Engineer: The site on our target, an archaeal MoaD/ThiS family protein, mixes aromatic rings and prolines with charged side chains and exposed backbone. How does a minibinder cover the greasy parts without leaving polar groups buried and unpaired?

The target sequence is: MVSIRLFAGFREKIGAEKIEVSVPVEIRLEDFIRRLGSDYPEIGALIEKSRATIAVNHEIVGMDQIISDSDEIALFPPVSGG

The starting binder, of 88 residues, is: GKRKIYTVFIFAEGQIAPFEKSLDGKPTASEKMIKDWLKSYKAKLAKIFMDLYKEFLKLKSEKEIRKFADDVAKKYGVKVKIAVEEVD

Predicted starting complex, target first:
């Protein structure tokens, strides 16, 4: 299970500070975001509407980054003005 | 009604640290959760971020939040961004 910390609008929409998502052993961040949006449609909608800043182990990484269930993911509001 | 949530993002050494609060006297996230997140940074950054977070929590206006962000950016030579969201 990948642990996802939810900040700001994501937390307020879901009603939880942390959620767990089941993923394959390894997955590209881009594909993970797609799975996340399928499992949690409200998160998917927020990402499509406002975009998000995503950190893996405290770092902003590219969408081709490989992640696993040992990684810590955080969702923040967009850092650019929009 | 709606609440404004302020998030100050500090970018240091390829990492991002969020400082989140509202100005309506109600917490936006558990202080424990944010402190735990900040403690998992590299030791030197963790100490700096924890001290800055304690200062951030004392701020009482948007003007003070923006000044805090500018001051941090200048003092540490780092990029700092602010996001403002209106939420339920």
């Amino acid at each position: 299970m990948v642990s996802i910390r939810l900040f700001a609008g994501f937390r307020e929409k879901i009603g939880a500070e942390k959620i767990e998502v089941s993923v394959p052993v390894e997955i590209r961040l881009e594909d993970f975001i797609r799975r996340l949006g399928s499992d949690y449609p409200e998160i998917g909608a927020l990402i499509e509407k406002s975009r998000a800043t995503i950190a893996v182990n405290h770092e902003i990484v590219g969408m081709d980054q490989i992640i696993s269930d040992s990684d810590e993911i955080a969702l923040f509001p967009p850092v650019s003005g929009g | 009604g709606k609440r404004k949530i302020y998030t100050v993002f500090i970018f240091a050494e390829g990492q991002i640290a969020p400082f989140e609060k509202s100005l309506d006297g109600k917490p936006t996230a558990s202080e424990k959760m944010i402190k735990d997140w900040l403690k998992s940074y590299k030791a030197k950054l963790a100490k700096i971020f924890m001290d800055l977070y304690k200062e951030f929590l004392k701020l009482k206006s948007e003007k003070e939040i923006r000044k805090f962000a500018d001051d941090v950016a200048k003092k540490y030579g780092v990029k700092v961004k602010i996001a403002v969201e209106e939420v339920d």

Analyst: We can compare substitutions against the incumbent, the best design so far. All structures and effects here come from computation, with none measured by experiment.

Engineer: What does T28S do, in a binder loop?

Analyst: Computed binding is essentially unchanged, so the starting design remains the incumbent. Threonine and serine both only graze target Arg11, which suggests the lost methyl contributes little.

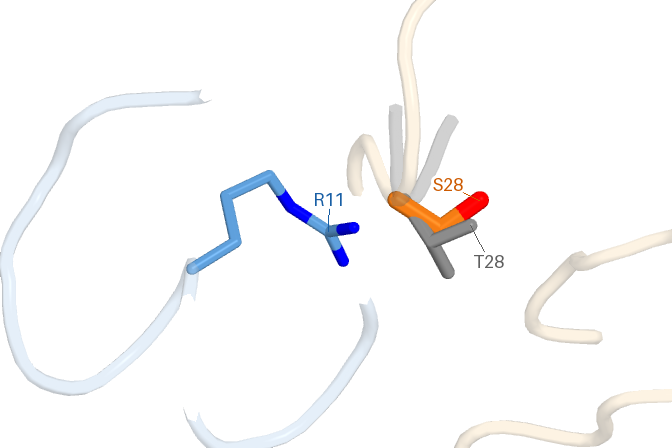
T28S beside target Arg11, with the old side chain gray, the new one orange and target residues blue. Each close-up shows one of several predicted models, with close polar atoms joined by dashes; the discussion ignores those that don't recur across predictions.

Engineer: And W37Y, in the first helix?

Analyst: It is expected to enhance affinity, and this design becomes the incumbent. Tryptophan lies against target Arg5, His58, Glu72, Ala74 and Phe76, hydrogen bonding to His58. Tyrosine keeps all that and adds target Phe7. The smaller ring may fit this partly polar surface better.

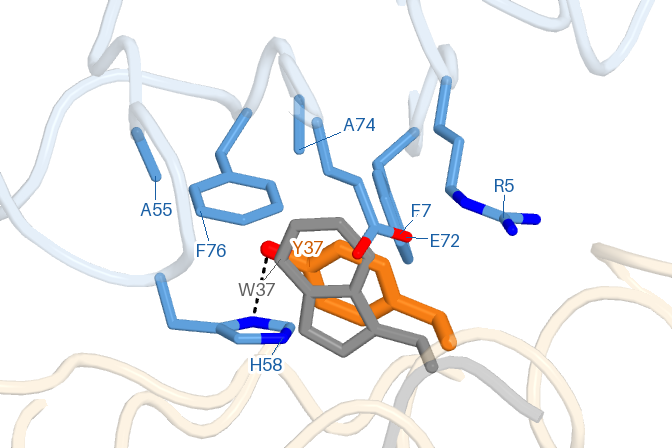
W37Y among target Arg5, Phe7, His58, Glu72, Ala74 and Phe76.

Engineer: What about P18D, in the second strand?

Analyst: Computed binding drops sharply, and we keep the incumbent. Proline rests on target Phe7 and Phe76, whereas the aspartate design cannot be placed reliably. Burying a carboxylate against those rings is probably costly.

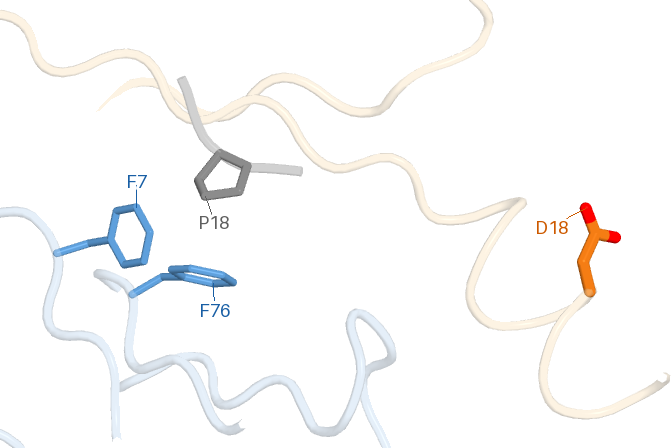
P18D, overlaid on the earlier pose, near target Phe7 and Phe76.

Engineer: How does M33L fare, in the first helix?

Analyst: It is expected to reduce affinity and is dropped. Methionine touches target Phe7 and Glu17. Leucine keeps Glu17 and gains target Arg5 but loses Phe7, while binder Ile16 loses target Phe76. The shorter, branched chain may cover the aromatic patch less well.

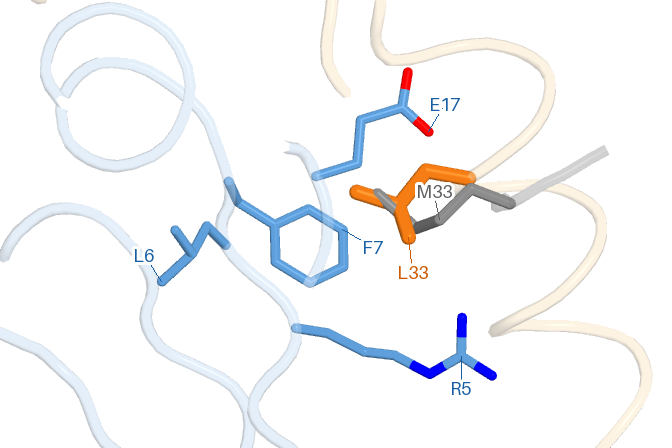
M33L with target Arg5, Leu6, Phe7 and Glu17.

Engineer: Suppose we combine F9V/P18E/Y37F, across the sheet and first helix?

Analyst: Computed binding goes far down, so none is kept. No trustworthy pose emerges. The design shrinks binder Phe9, which covers target Phe76, Pro77 and Val79, and removes the tyrosine hydroxyl near target His58. It also puts an acid at position 18, echoing P18D, but the blame cannot be divided.

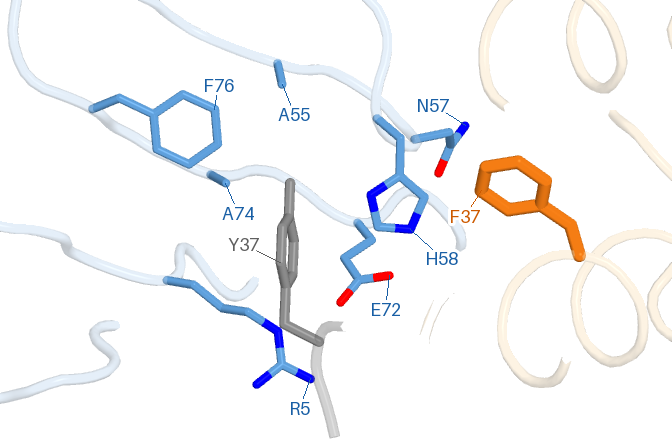
Y37F, overlaid on the earlier pose, near target Arg5, His58, Glu72 and Phe76.

Engineer: What happens with I5A, in the first strand?

Analyst: Computed binding goes down, and the incumbent stays. Isoleucine leans on target Ala8 and Glu12, while alanine makes no lasting contact. A methyl is probably too short to span the gap.

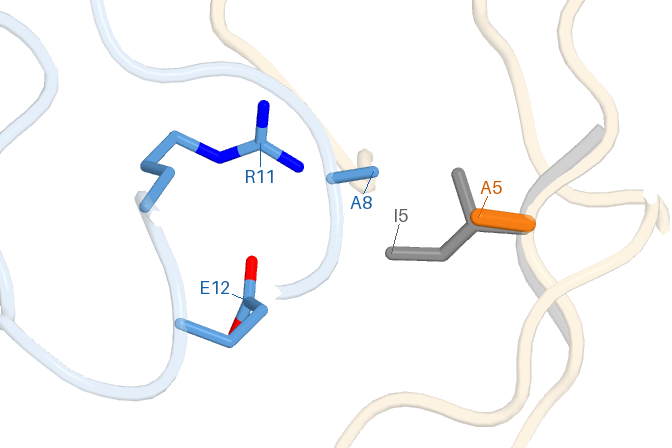
I5A near target Ala8, Arg11 and Glu12.

Engineer: And P18M, in the second strand?

Analyst: Predicted affinity is about level, so proline stays. Methionine also meets target Phe7 and Phe76, although binder Ile16 and Ile34 lose their contacts with those rings. Set beside aspartate, this suggests that nonpolar character matters more here than proline's particular shape.

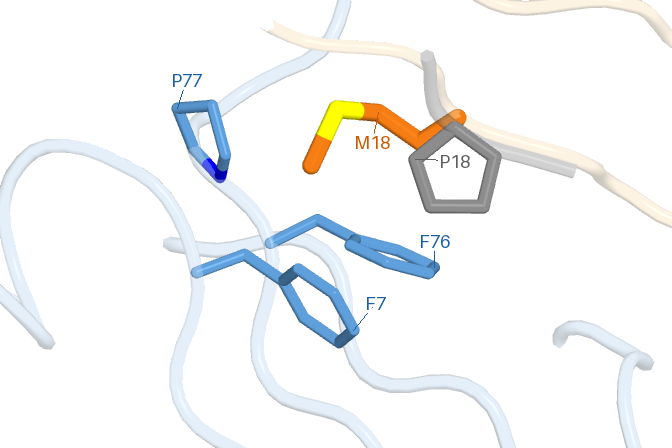
P18M with target Phe7, Phe76 and Pro77.

Engineer: What does E85Y do, in the third strand?

Analyst: The expected affinity is reduced, and glutamate is retained. Both residues touch target Pro77, but tyrosine trades a hydrogen bond to the backbone of target Gly9 for one to the backbone of Pro78. Binder Phe9 also loses target Pro77, and Ile16 loses target Phe76, so the ring may disturb nearby packing.

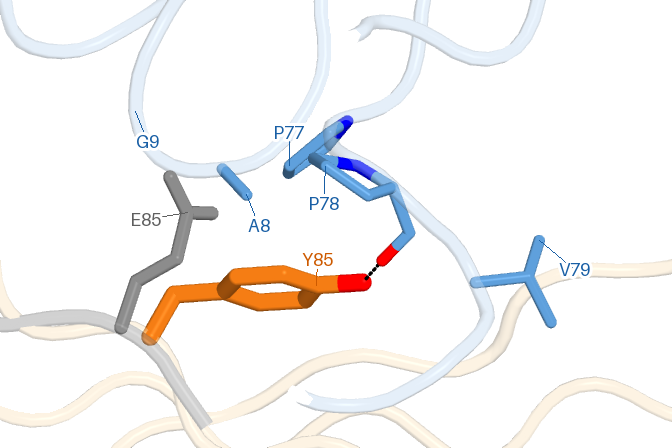
E85Y near target Gly9, Pro77 and Pro78.

Engineer: How about I34S/Y41F/K81V, in the first helix, a loop and the third strand?

Analyst: Computed binding hardly moves, and the incumbent holds. Serine gives up isoleucine's contact with target Phe7. Phenylalanine stays against target His58 without tyrosine's hydrogen bond, and valine meets target Val79 as lysine does. The lost contacts look dispensable, though opposing effects could cancel.

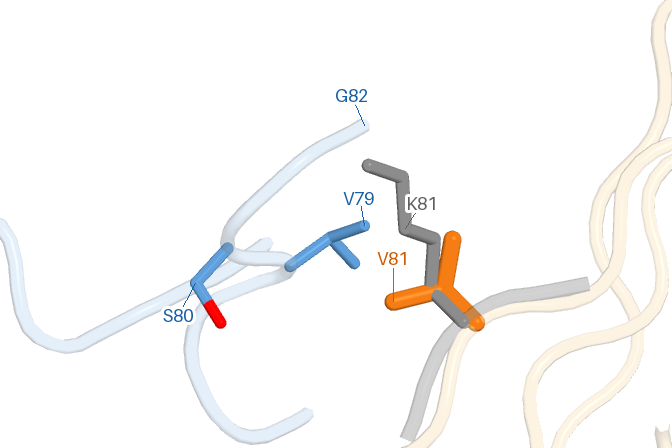
K81V near target Val79, Ser80 and Gly82.

Engineer: And F9L/E20I/A29Q, in the sheet and a loop?

Analyst: No clear change in affinity is expected, so these are not adopted. Leucine keeps target Phe76 and Val79 but exchanges Pro77 for Thr53. Isoleucine lies against target Phe7 and Ala8, giving up glutamate's salt bridge to Arg11 and hydrogen bond to the Ala8 backbone. Glutamine keeps alanine's contact with target Arg11, reaches Phe7 and bonds to the backbone of Leu6 and Ala8, perhaps compensating.

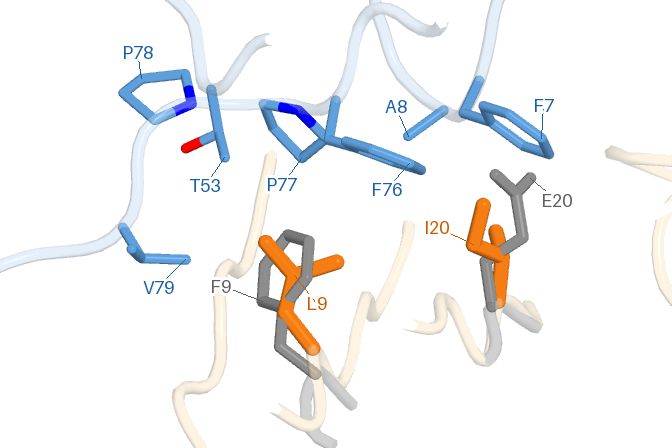
F9L and E20I with target Phe7, Ala8, Thr53, Phe76 and Val79.

Engineer: What about D88N, at the binder's C-terminus?

Analyst: Computed binding stays much the same, and aspartate remains. It only brushes target Glu12, and asparagine has no steady partner, so this side-chain charge seems unimportant.

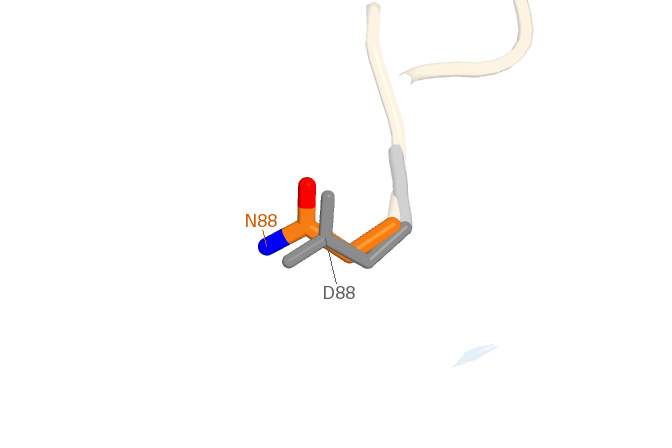
D88N, with no target residue close enough to draw.

Engineer: How does M33F fare, in the first helix?

Analyst: Computed binding goes up, making W37Y/M33F the incumbent. Phenylalanine keeps methionine's contacts with target Phe7 and Glu17 and adds Arg5, although binder Ile34 loses Phe7. Leucine also reaches that arginine, so the gain plausibly comes from a broad ring covering it and Phe7 together.

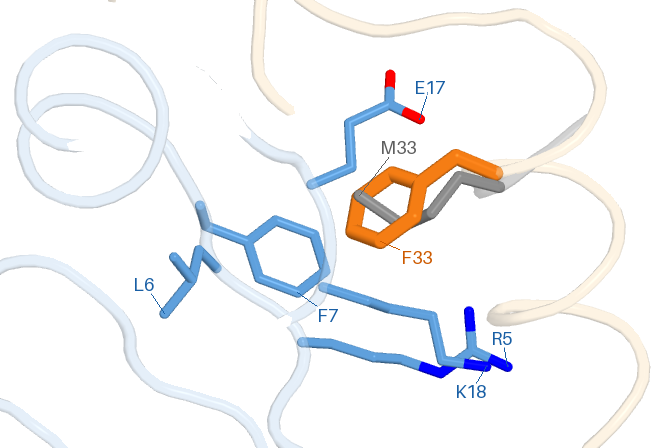
M33F with target Arg5, Leu6, Phe7 and Glu17.

Engineer: What does I48K do, in the second helix?

Analyst: It leaves predicted affinity about where it is and is set aside. Neither residue makes steady contact with the target. Binder Ala83 picks up target Pro77, without evident benefit.

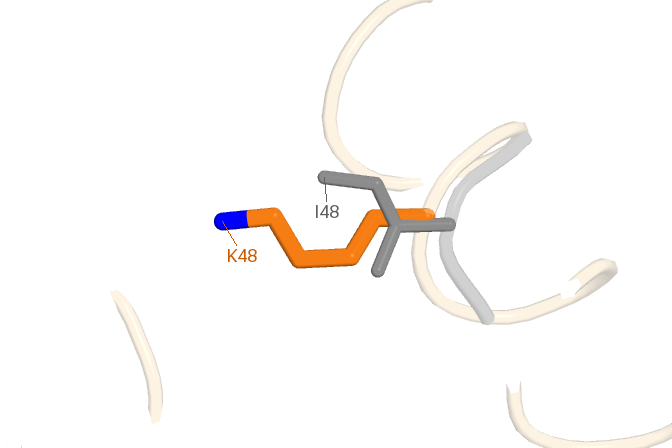
I48K, with no target residue within drawing range.

Engineer: And I82V, in the third strand?

Analyst: Computed binding is effectively flat, so isoleucine stays. Neither side chain engages the target, and binder Glu85 loses its contact with target Pro77 at no apparent cost.

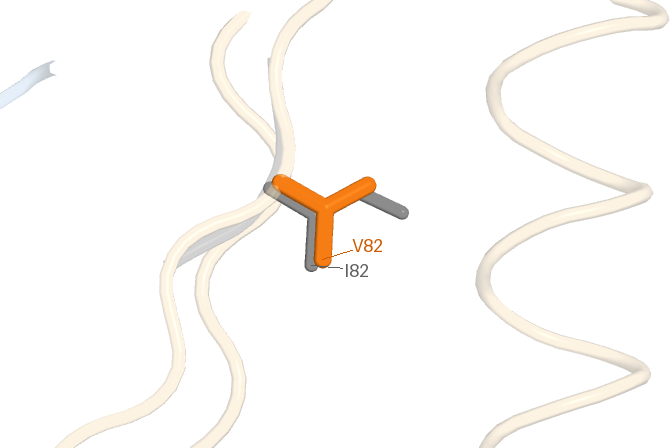
I82V, with no target residue near enough to show.

Engineer: What about F49L, in the second helix?

Analyst: The expected affinity is similar, and the incumbent stands. Neither residue has a lasting target contact, which probably explains the indifference, even though binder Ile34 regains target Phe7.

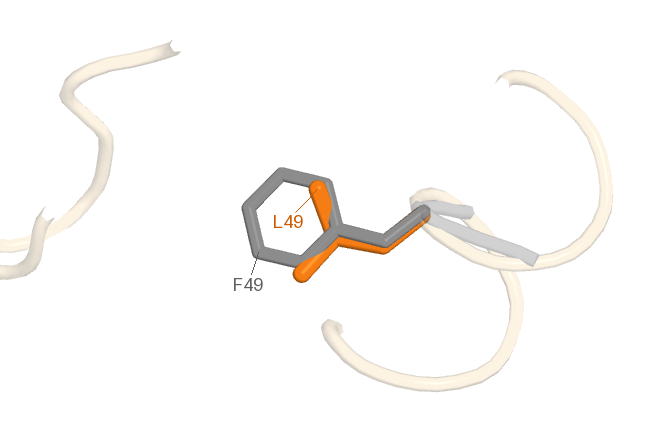
F49L, with no target residue close enough to appear.

Engineer: How does F9Y do, in the first strand?

Analyst: It is expected to reduce affinity and is not kept. Tyrosine preserves the contacts with target Phe76, Pro77 and Val79 and adds a hydrogen bond to the Pro77 backbone. However, binder Arg3 loses its salt bridge to target Glu12, and binder Thr7 loses target Pro77. Accommodating the hydroxyl may shift the strand.

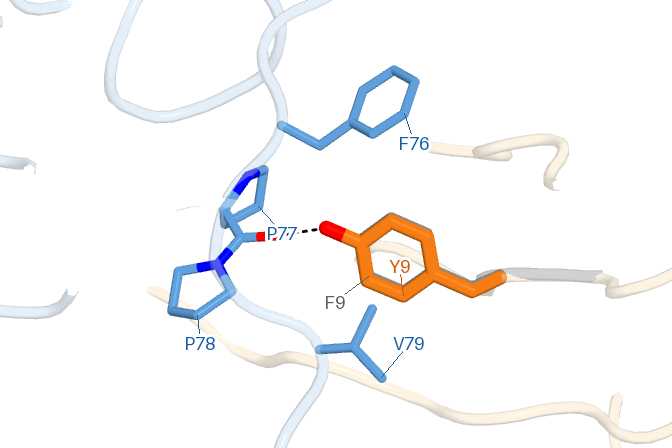
F9Y against target Phe76, Pro77, Pro78 and Val79.

Engineer: And I5L/T7I/F49L, in the first strand and second helix?

Analyst: Computed binding goes down, leaving the incumbent in place. Leu5 keeps target Ala8 but loses isoleucine's contact with Glu12. Ile7 keeps threonine's contact with target Pro77 and adds Ala8, while Leu49 stays out of the interface. F49L alone is neutral, which casts suspicion on the strand substitutions without separating them.

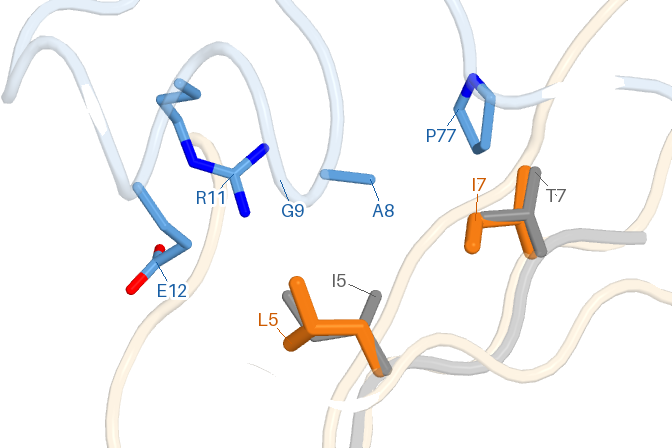
I5L and T7I near target Ala8, Glu12 and Pro77.

Engineer: What about I5L/T28S/A83V, in the sheet and a loop?

Analyst: This combination is expected to enhance affinity and becomes the incumbent. Leu5 again holds target Ala8 without Glu12, and Ser28 loses the backbone hydrogen bond that threonine makes with target Arg11 in the preceding incumbent. Val83 settles against target Pro77, which alanine scarcely reaches, and binder Ile34 regains target Phe7. Better coverage of the proline is a plausible explanation, but no design isolates A83V.

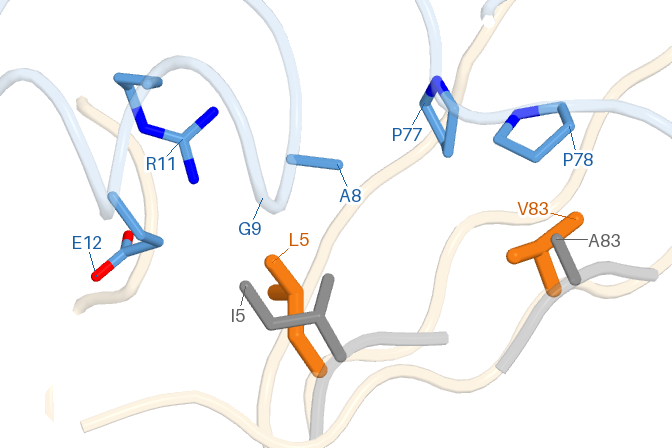
I5L and A83V near target Ala8, Glu12, Pro77 and Pro78.

Engineer: Which design comes out best overall?

Analyst: The one carrying I5L/T28S/M33F/W37Y/A83V. Its computed binding is far better than the starting design's, and its interface is predicted with confidence.

Its sequence is: GKRKLYTVFIFAEGQIAPFEKSLDGKPSASEKFIKDYLKSYKAKLAKIFMDLYKEFLKLKSEKEIRKFADDVAKKYGVKVKIVVEEVD

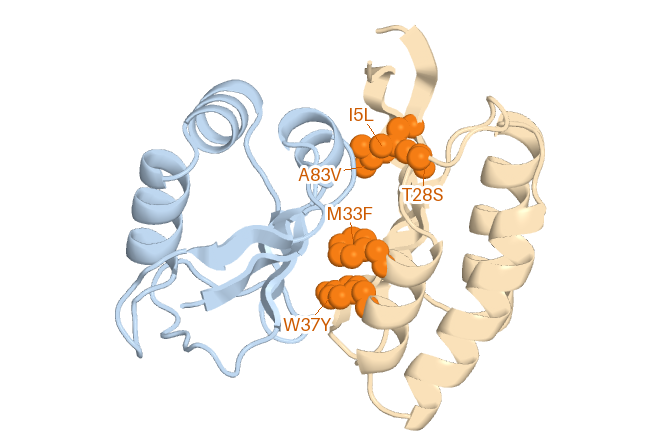
The final complex, with the target pale blue, the binder pale orange and side chains that differ from the start as orange spheres.

Engineer: So what does this target want from a binder?

Analyst: The predictions favor nonpolar cover for target Phe7, Phe76, Pro77 and Val79. On the binder, that means proline or methionine at 18, phenylalanine at 9 and possibly valine at 83. Phenylalanine at 33 and tyrosine at 37 suit the surface where target Arg5 adjoins the aromatic rings. Position 5 appears to need a sizeable aliphatic chain reaching target Ala8.

Polar contacts frame this core in the best model. Binder Ile16 pairs its backbone with that of target His58, and binder Glu85 bonds to the backbone of target Gly9. Binder Arg3 and Glu20 form salt bridges with target Glu12 and Arg11 respectively, although the latter pairing may be replaceable. The substitutions tried at binder positions 48, 49, 82 and 88 matter little on their own.

The predictions disfavor an acid at 18, alanine at 5, leucine at 33, and tyrosine at 9 or 85. Both of those tyrosines form a new hydrogen bond while computed binding falls, so a polar contact is best judged together with the packing it may displace.